Nanobody variants against a PTS glucose/sucrose transporter subunit IIB

The target was the PTS glucose/sucrose transporter subunit IIB from Streptomycetaceae.

Target sequence: MASKAEKIVAGLGGLDNIEEVEGCITRLRTEVVDPSLVDEAALKAAGAHGVVKMGTAIQVVIGTDADPIAAEIEDLM

Starting nanobody, numbered sequentially along the chain: QVQLVETGGGLVQPGGSLRLSCTASGFPLIFYTMNWVRQAPGKGLEWLSRIGPGGGPIKYADSVKGRFTISRDNAKNTLYLQMNSLQPDDTAVYFCARGNLRTPSDLGALKSWGQGTQVTVSS

Structure prediction before any mutation:
Amino acid sequence: MASKAEKIVAGLGGLDNIEEVEGCITRLRTEVVDPSLVDEAALKAAGAHGVVKMGTAIQVVIGTDADPIAAEIEDLM
Amino acid sequence: QVQLVETGGGLVQPGGSLRLSCTASGFPLIFYTMNWVRQAPGKGLEWLSRIGPGGGPIKYADSVKGRFTISRDNAKNTLYLQMNSLQPDDTAVYFCARGNLRTPSDLGALKSWGQGTQVTVSS
Repeated sequence: MASKAEKIVAGLGGLDNIEEVEGCITRLRTEVVDPSLVDEAALKAAGAHGVVKMGTAIQVVIGTDADPIAAEIEDLM
Repeated sequence: QVQLVETGGGLVQPGGSLRLSCTASGFPLIFYTMNWVRQAPGKGLEWLSRIGPGGGPIKYADSVKGRFTISRDNAKNTLYLQMNSLQPDDTAVYFCARGNLRTPSDLGALKSWGQGTQVTVSS
């Protein structure tokens, strides 16, 4: 069905909502357009261990596959 | 290549119900926030509702809250609007649109629009 990266994109509010994404060890660091579209329950169902919202800056704690997932998300963009 | 097609409009009596559908082609709906917007005769566009890609965060305009329900079926690539307790001032062309808004008044930020479906509420 959907990959982990695709599920995370959905949890971040979709491709139109993601301005930036980057992997940092165990975290995805993202910038989003509208943080109210971030679905924390969906991100956790996709395998996130935690979600930190600071305004439009959203960090998704996903584990050691953060870099390959960020690359997959960039490819979707 | 991106196409949205609304169906389900028609003539209905006050107090009645309709369910609108919006079928997407050329892109997988699951990656996008989707919106319903309407335009009453001689009026501007009015944003109604949006729904996140997984069916998560939903918002409604105050004018339709409690009467309309947005939903999506990503497997069918289809967005829905269930409209209950319809009144004559709900008469409009109803559009689905892809994208996200920072504010309801910034409808120019929506990327792709359907052709619309006419809803007429009259005795």

All structures and binding changes described here were predicted by computation, and none was observed in an experiment.

1. The first mutant, R50K in CDR2, was a poorer predicted binder than the starting nanobody, which served as the template. R50 had formed a salt bridge with the target's D34, hydrogen-bonded to S36 and rested against L37. With lysine, the complex could not be modelled reliably. The charge was conserved, so arginine's reach and its broad, hydrogen-bonding tip may have mattered.

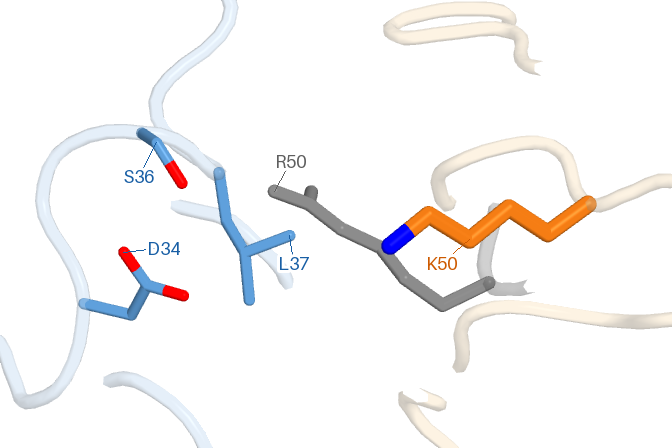
R50K is shown with the old side chain in gray, the new one in orange, and target residues D34, S36 and L37 in blue. Only one of the repeated predictions is pictured each time, with dashes for its possible hydrogen bonds; the description keeps to bonds found in a majority of the models.

2. P57H, also in CDR2, was predicted to impair binding severely. Proline had lain against L37 in a target helix, and the histidine mutant had no dependable binding arrangement. A larger, polar ring may have fitted badly, or the loop may have needed proline's rigidity.

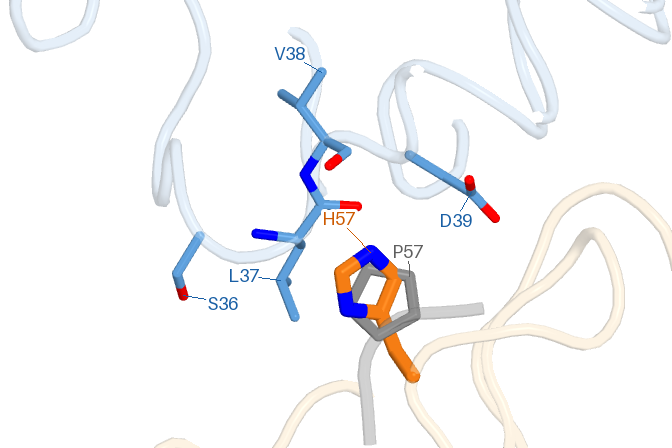
P57H is shown with target residues S36, L37, V38 and D39.

3. R102L in CDR3 left predicted affinity about the same, and the template was kept. Arginine had touched the target's V33. Leucine instead met E6, V9, L15 and L76 of the target, with a backbone hydrogen bond to L15. The nanobody had docked differently, so the result said little about leucine in the original setting.

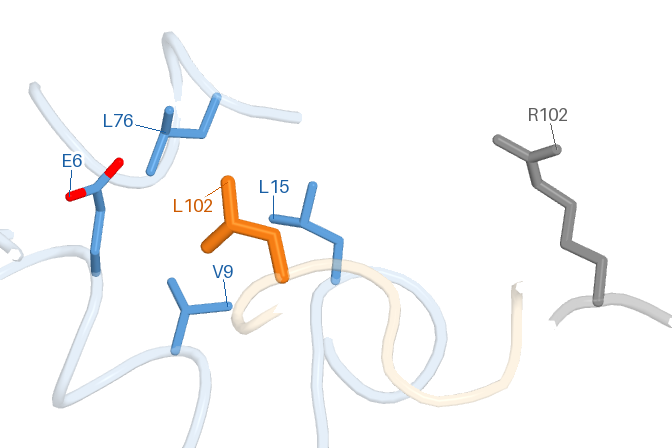
R102L is shown with target residues E6, V9, L15 and L76, the old binder superimposed on the new pose.

4. With Y32N in CDR1, predicted affinity fell sharply. Tyrosine had leaned on the target's L15 and D16, whereas the mutant could not be placed with confidence. A short, polar amide may have been unwelcome here, but this replacement alone could not separate the cost of adding asparagine from that of removing tyrosine.

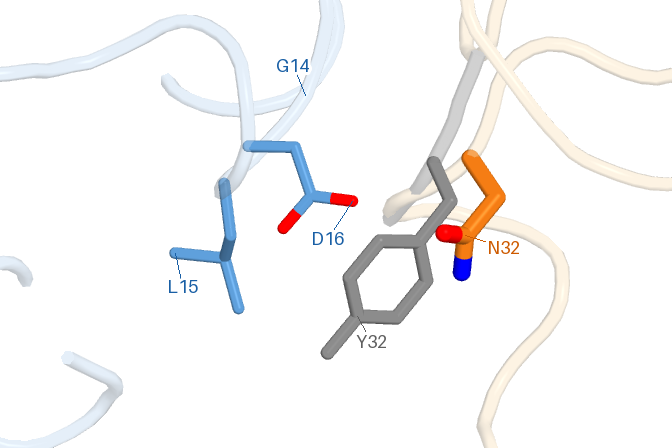
Y32N is shown with target residues G14, L15 and D16.

5. The predicted effect of P53H in CDR2 was strongly negative. Proline had sat against the target's A10 and G13, and no trustworthy complex emerged with histidine. Such small target residues allow a close approach, which probably left too little room for an imidazole ring.

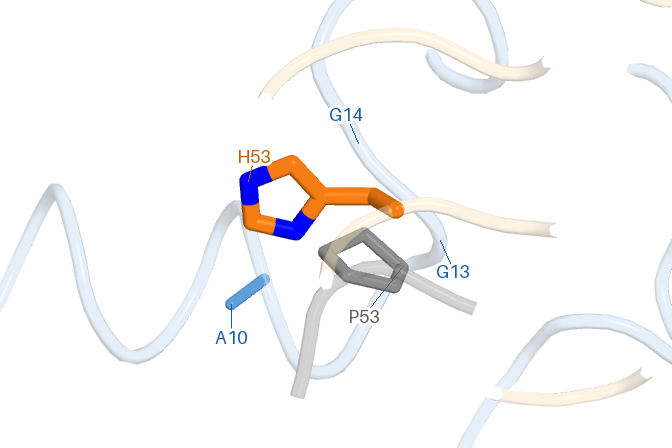
P53H is shown with target residues A10, G13 and G14.

6. L101H in CDR3 performed about as well as the template in silico and was not adopted. Both leucine and histidine only grazed the target's D34, which suggested a peripheral position where side-chain chemistry counted for little.

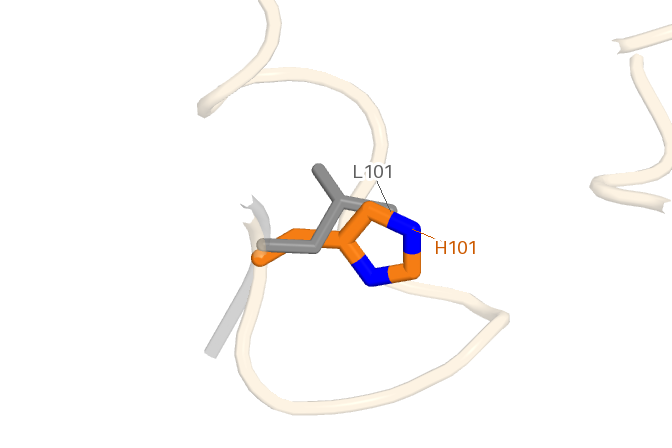
L101H is shown with no target residue near enough to draw.

7. F31L in CDR1 was predicted to improve binding greatly, and this mutant became the template. Leucine preserved phenylalanine's contacts with the target's E6 and L15, including the hydrogen bond between the backbones at L15, and also reached V9. Its branched aliphatic side chain probably nested into this helical, partly hydrophobic patch better than a flat ring did.

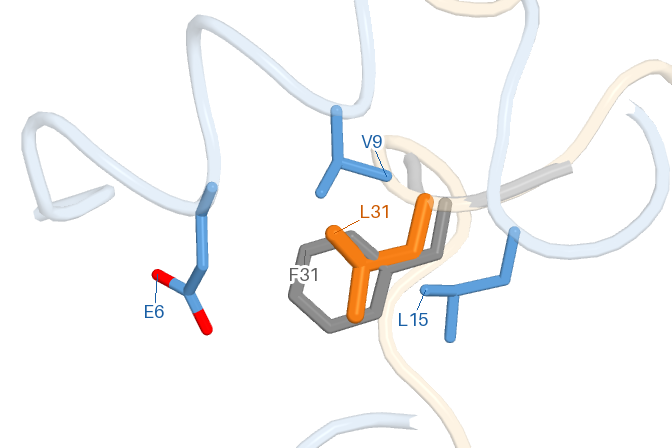
F31L is shown with target residues E6, V9 and L15.

8. Predicted affinity rose with G54T in CDR2, which joined F31L in the template. Glycine had made no persistent contact. Threonine fitted against the target's A10 and A42 and hydrogen-bonded to D39. Having both a methyl group and a hydroxyl, it seemed well matched to small nonpolar residues beside a carboxylate.

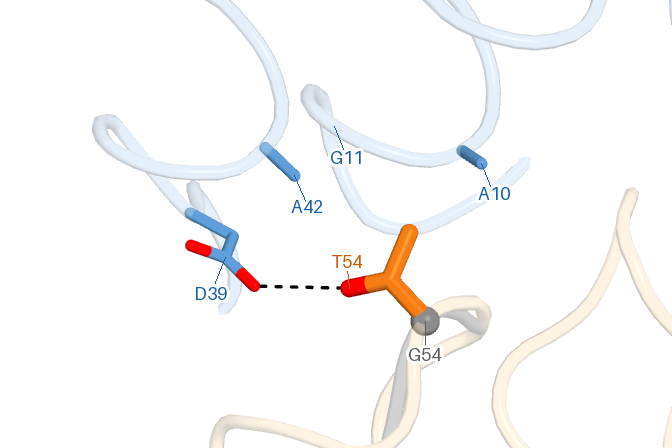
G54T is shown with target residues A10, G11, D39 and A42.

9. L31Y underperformed the template by a wide margin in silico. Tyrosine retained the contacts with the target's E6 and L15 and added a hydrogen bond to E6, but lost V9. Elsewhere, binder R98 gained a salt bridge with target D16. The new polar interactions apparently could not make up for leucine's nonpolar fit.

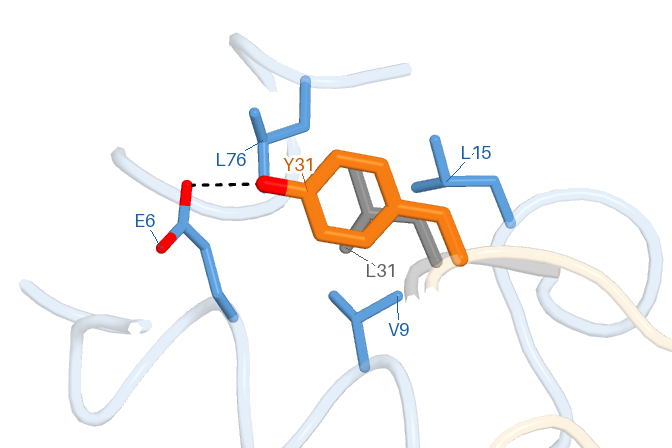
L31Y is shown with target residues E6, V9, L15 and L76.

10. L31Q was a much poorer predicted binder. Glutamine held on to the target's L15 and hydrogen-bonded to E6, but gave up leucine's packing against E6 and V9. Binder K111 also gained a salt bridge with target D16. Since glutamine has no ring, the result pointed to lost hydrophobic contact as a problem at position 31, beyond bulk alone.

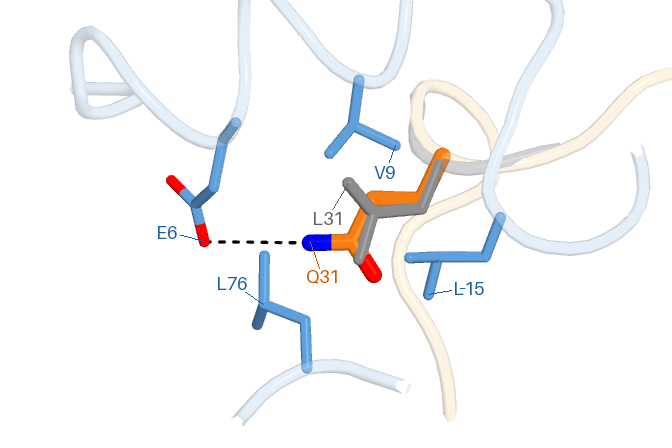
L31Q is shown with target residues E6, V9, L15 and L76.

11. The predicted effect of Y32A was roughly neutral, so the template retained tyrosine. The ring's contacts with the target's L15 and D16 gave way to a light brush with G14 and D16. Binder I30 now met target A10, and binder R98 formed a salt bridge with D16 while N100 lost its contact there. These shifts may have compensated. The ring thus appeared dispensable, and the earlier Y32N result more likely reflected asparagine itself, although the templates differed.

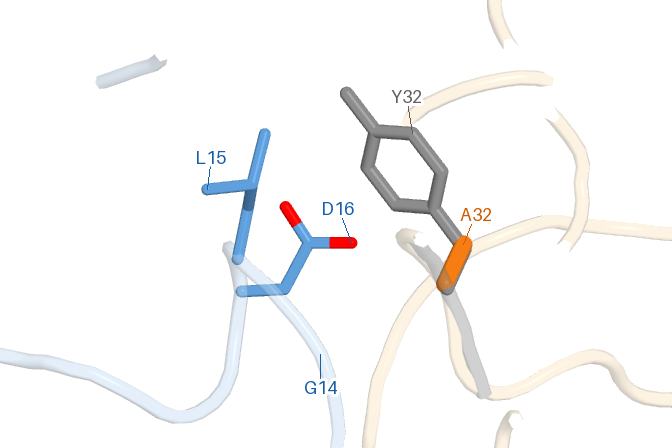
Y32A is shown with target residues G14, L15 and D16.

12. T54K was predicted to impair binding. Lysine still lay against the target's A10 and A42, but lost the hydrogen bond to D39 and formed no salt bridge with it, despite the opposite charge. Binder K111 did gain one with target D16. Threonine's short, well-placed hydroxyl seemed more useful here than a charge on a long chain.

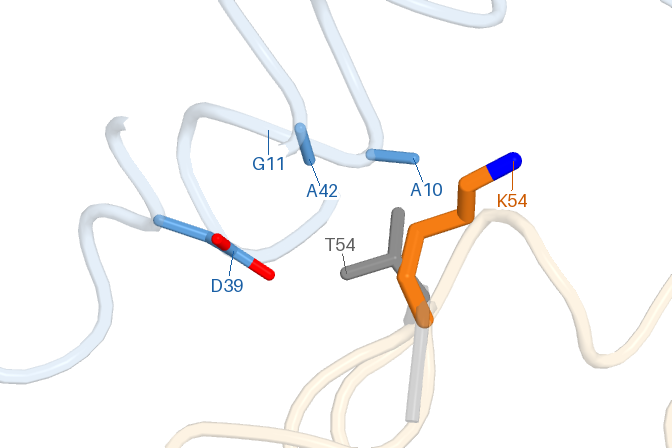
T54K is shown with target residues A10, G11, D39 and A42.

13. With L31H, predicted affinity fell, though less steeply than with tyrosine or glutamine. Histidine kept the interactions with the target's L15 and hydrogen-bonded to E6, but no longer nestled against E6 and V9. Trading packing for a hydrogen bond again looked unfavorable. The contacts did not explain the milder penalty.

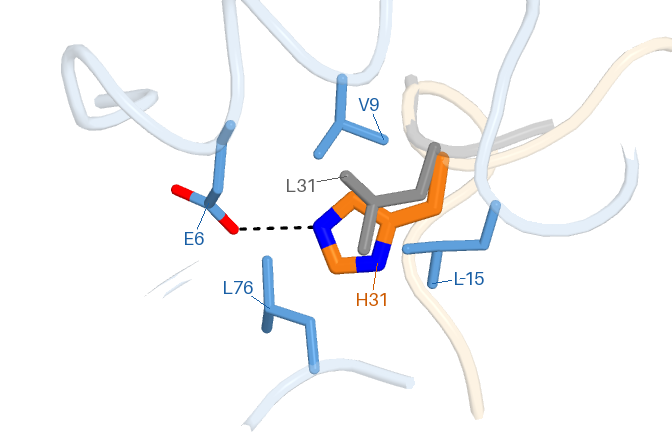
L31H is shown with target residues E6, V9, L15 and L76.

14. T103S in CDR3 outperformed the template in silico and was carried forward with F31L+G54T. Neither threonine nor serine touched the target consistently, so the contacts offered no explanation. Removing a methyl group might have eased the loop's conformation, but that remained conjecture.

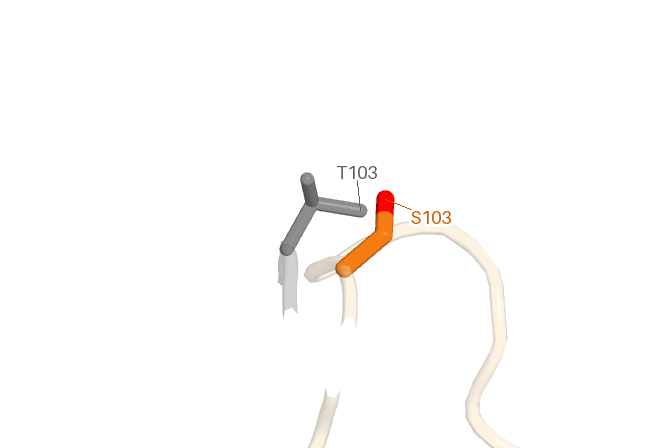
T103S is shown with no target residue near enough to draw.

15. N100V in CDR3 gave a better predicted binder and entered the template. Asparagine had touched the target's D16 and hydrogen-bonded to N17. Valine lost that bond but lay against both residues, as well as V33 and L37. Binder K59 also gained a hydrogen bond to target S36, and binder R98 a salt bridge with D16. Broader nonpolar contact, perhaps helped by those additions, seemed to outweigh the lost bond.

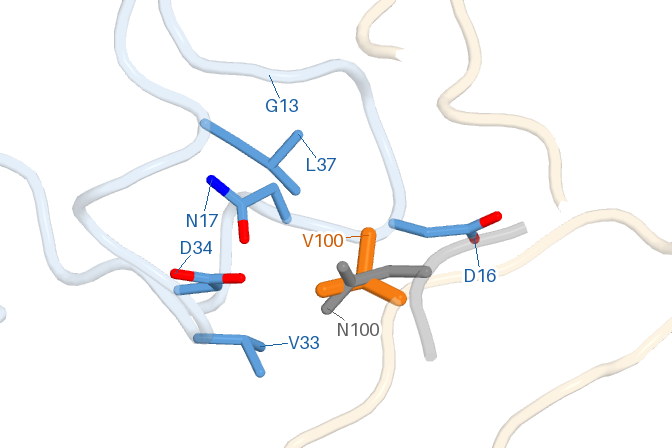
N100V is shown with target residues G13, D16, N17, V33, D34 and L37.

16. The predicted effect of T33L in CDR1 was negative. Threonine had hydrogen-bonded to the backbone of the target's G13 and touched L37, and leucine kept only the L37 contact. Binder L31 reached target L76, but binder R50 and K59 lost their bonds to target S36, and binder P57 parted from target D39. The larger side chain, lacking a hydroxyl, may have shifted the neighboring interface.

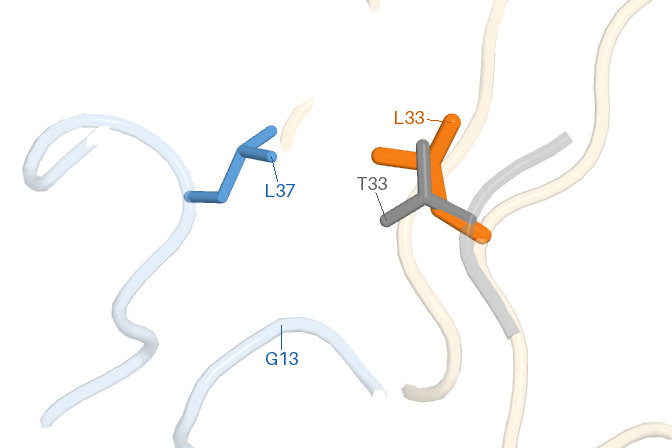
T33L is shown with target residues G13 and L37.

17. T33E was predicted to impair binding heavily. Like leucine, glutamate stayed against the target's L37 but lost the bond to G13. Its carboxylate cannot donate a hydrogen bond as a hydroxyl does, and burying a negative charge against this acidic target may have added to the cost.

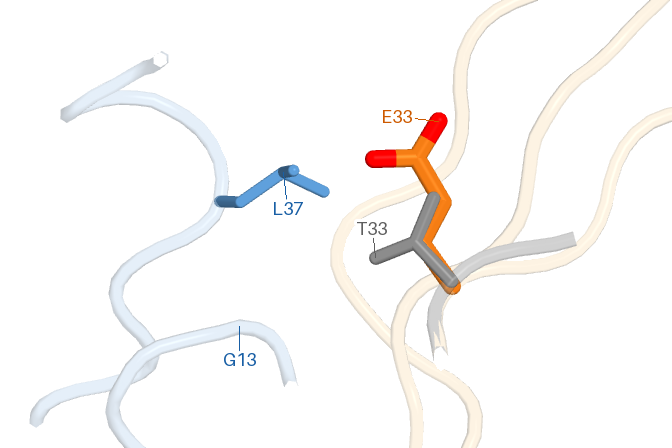
T33E is shown with target residues G13 and L37.

18. R50Y underperformed in silico, leaving the template unchanged. Tyrosine maintained contact with the target's L37 but lost arginine's salt bridge with D34 and hydrogen bond to S36. Binder P57 and K59 also let go of target D39 and S36, respectively. Together with R50K, this suggested that neither bulk nor charge alone could stand in for arginine.

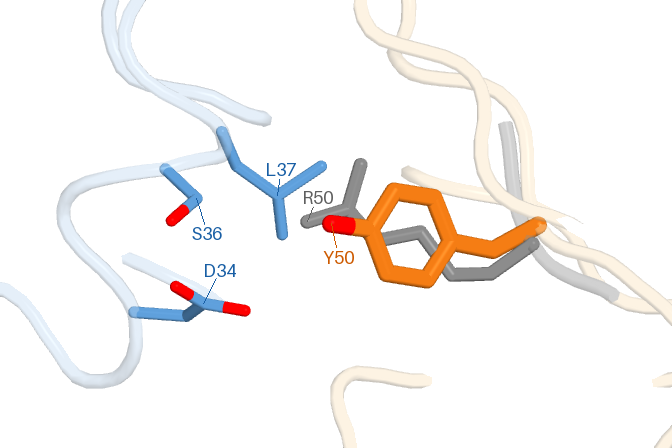
R50Y is shown with target residues D34, S36 and L37.

The best design overall was F31L+G54T+N100V+T103S. It was a far better predicted binder than the starting nanobody, and its interface was modelled with confidence.

Final sequence: QVQLVETGGGLVQPGGSLRLSCTASGFPLILYTMNWVRQAPGKGLEWLSRIGPTGGPIKYADSVKGRFTISRDNAKNTLYLQMNSLQPDDTAVYFCARGVLRSPSDLGALKSWGQGTQVTVSS

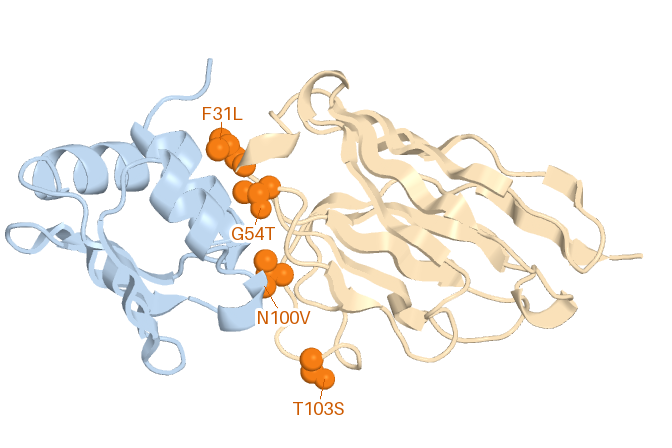
The whole final complex is shown with the target in pale blue, the binder in pale orange, and the side chains that differ from the start as orange spheres.

For this target, the predictions favored compact nonpolar side chains combined with well-placed polar groups. Binder position 31 did best with leucine against the target's E6, V9 and L15, and position 100 with valine against its D16, N17, V33 and L37. Threonines at binder positions 33 and 54 supplied hydrogen bonds to the target's G13 backbone and D39, respectively, while prolines at 53 and 57 fitted closely against its surface. Serine was preferred at binder position 103, without direct contact.

The modelled interface also paired the target's acids with basic binder residues: R50 with D34, R98 and K111 with D16, and R102 with E19. Of these, only R50 had support from the replacements. The predictions disfavored aromatic or polar side chains at binder position 31, asparagine at 32, leucine or glutamate at 33, lysine or tyrosine at 50, histidine at 53 or 57, and lysine at 54.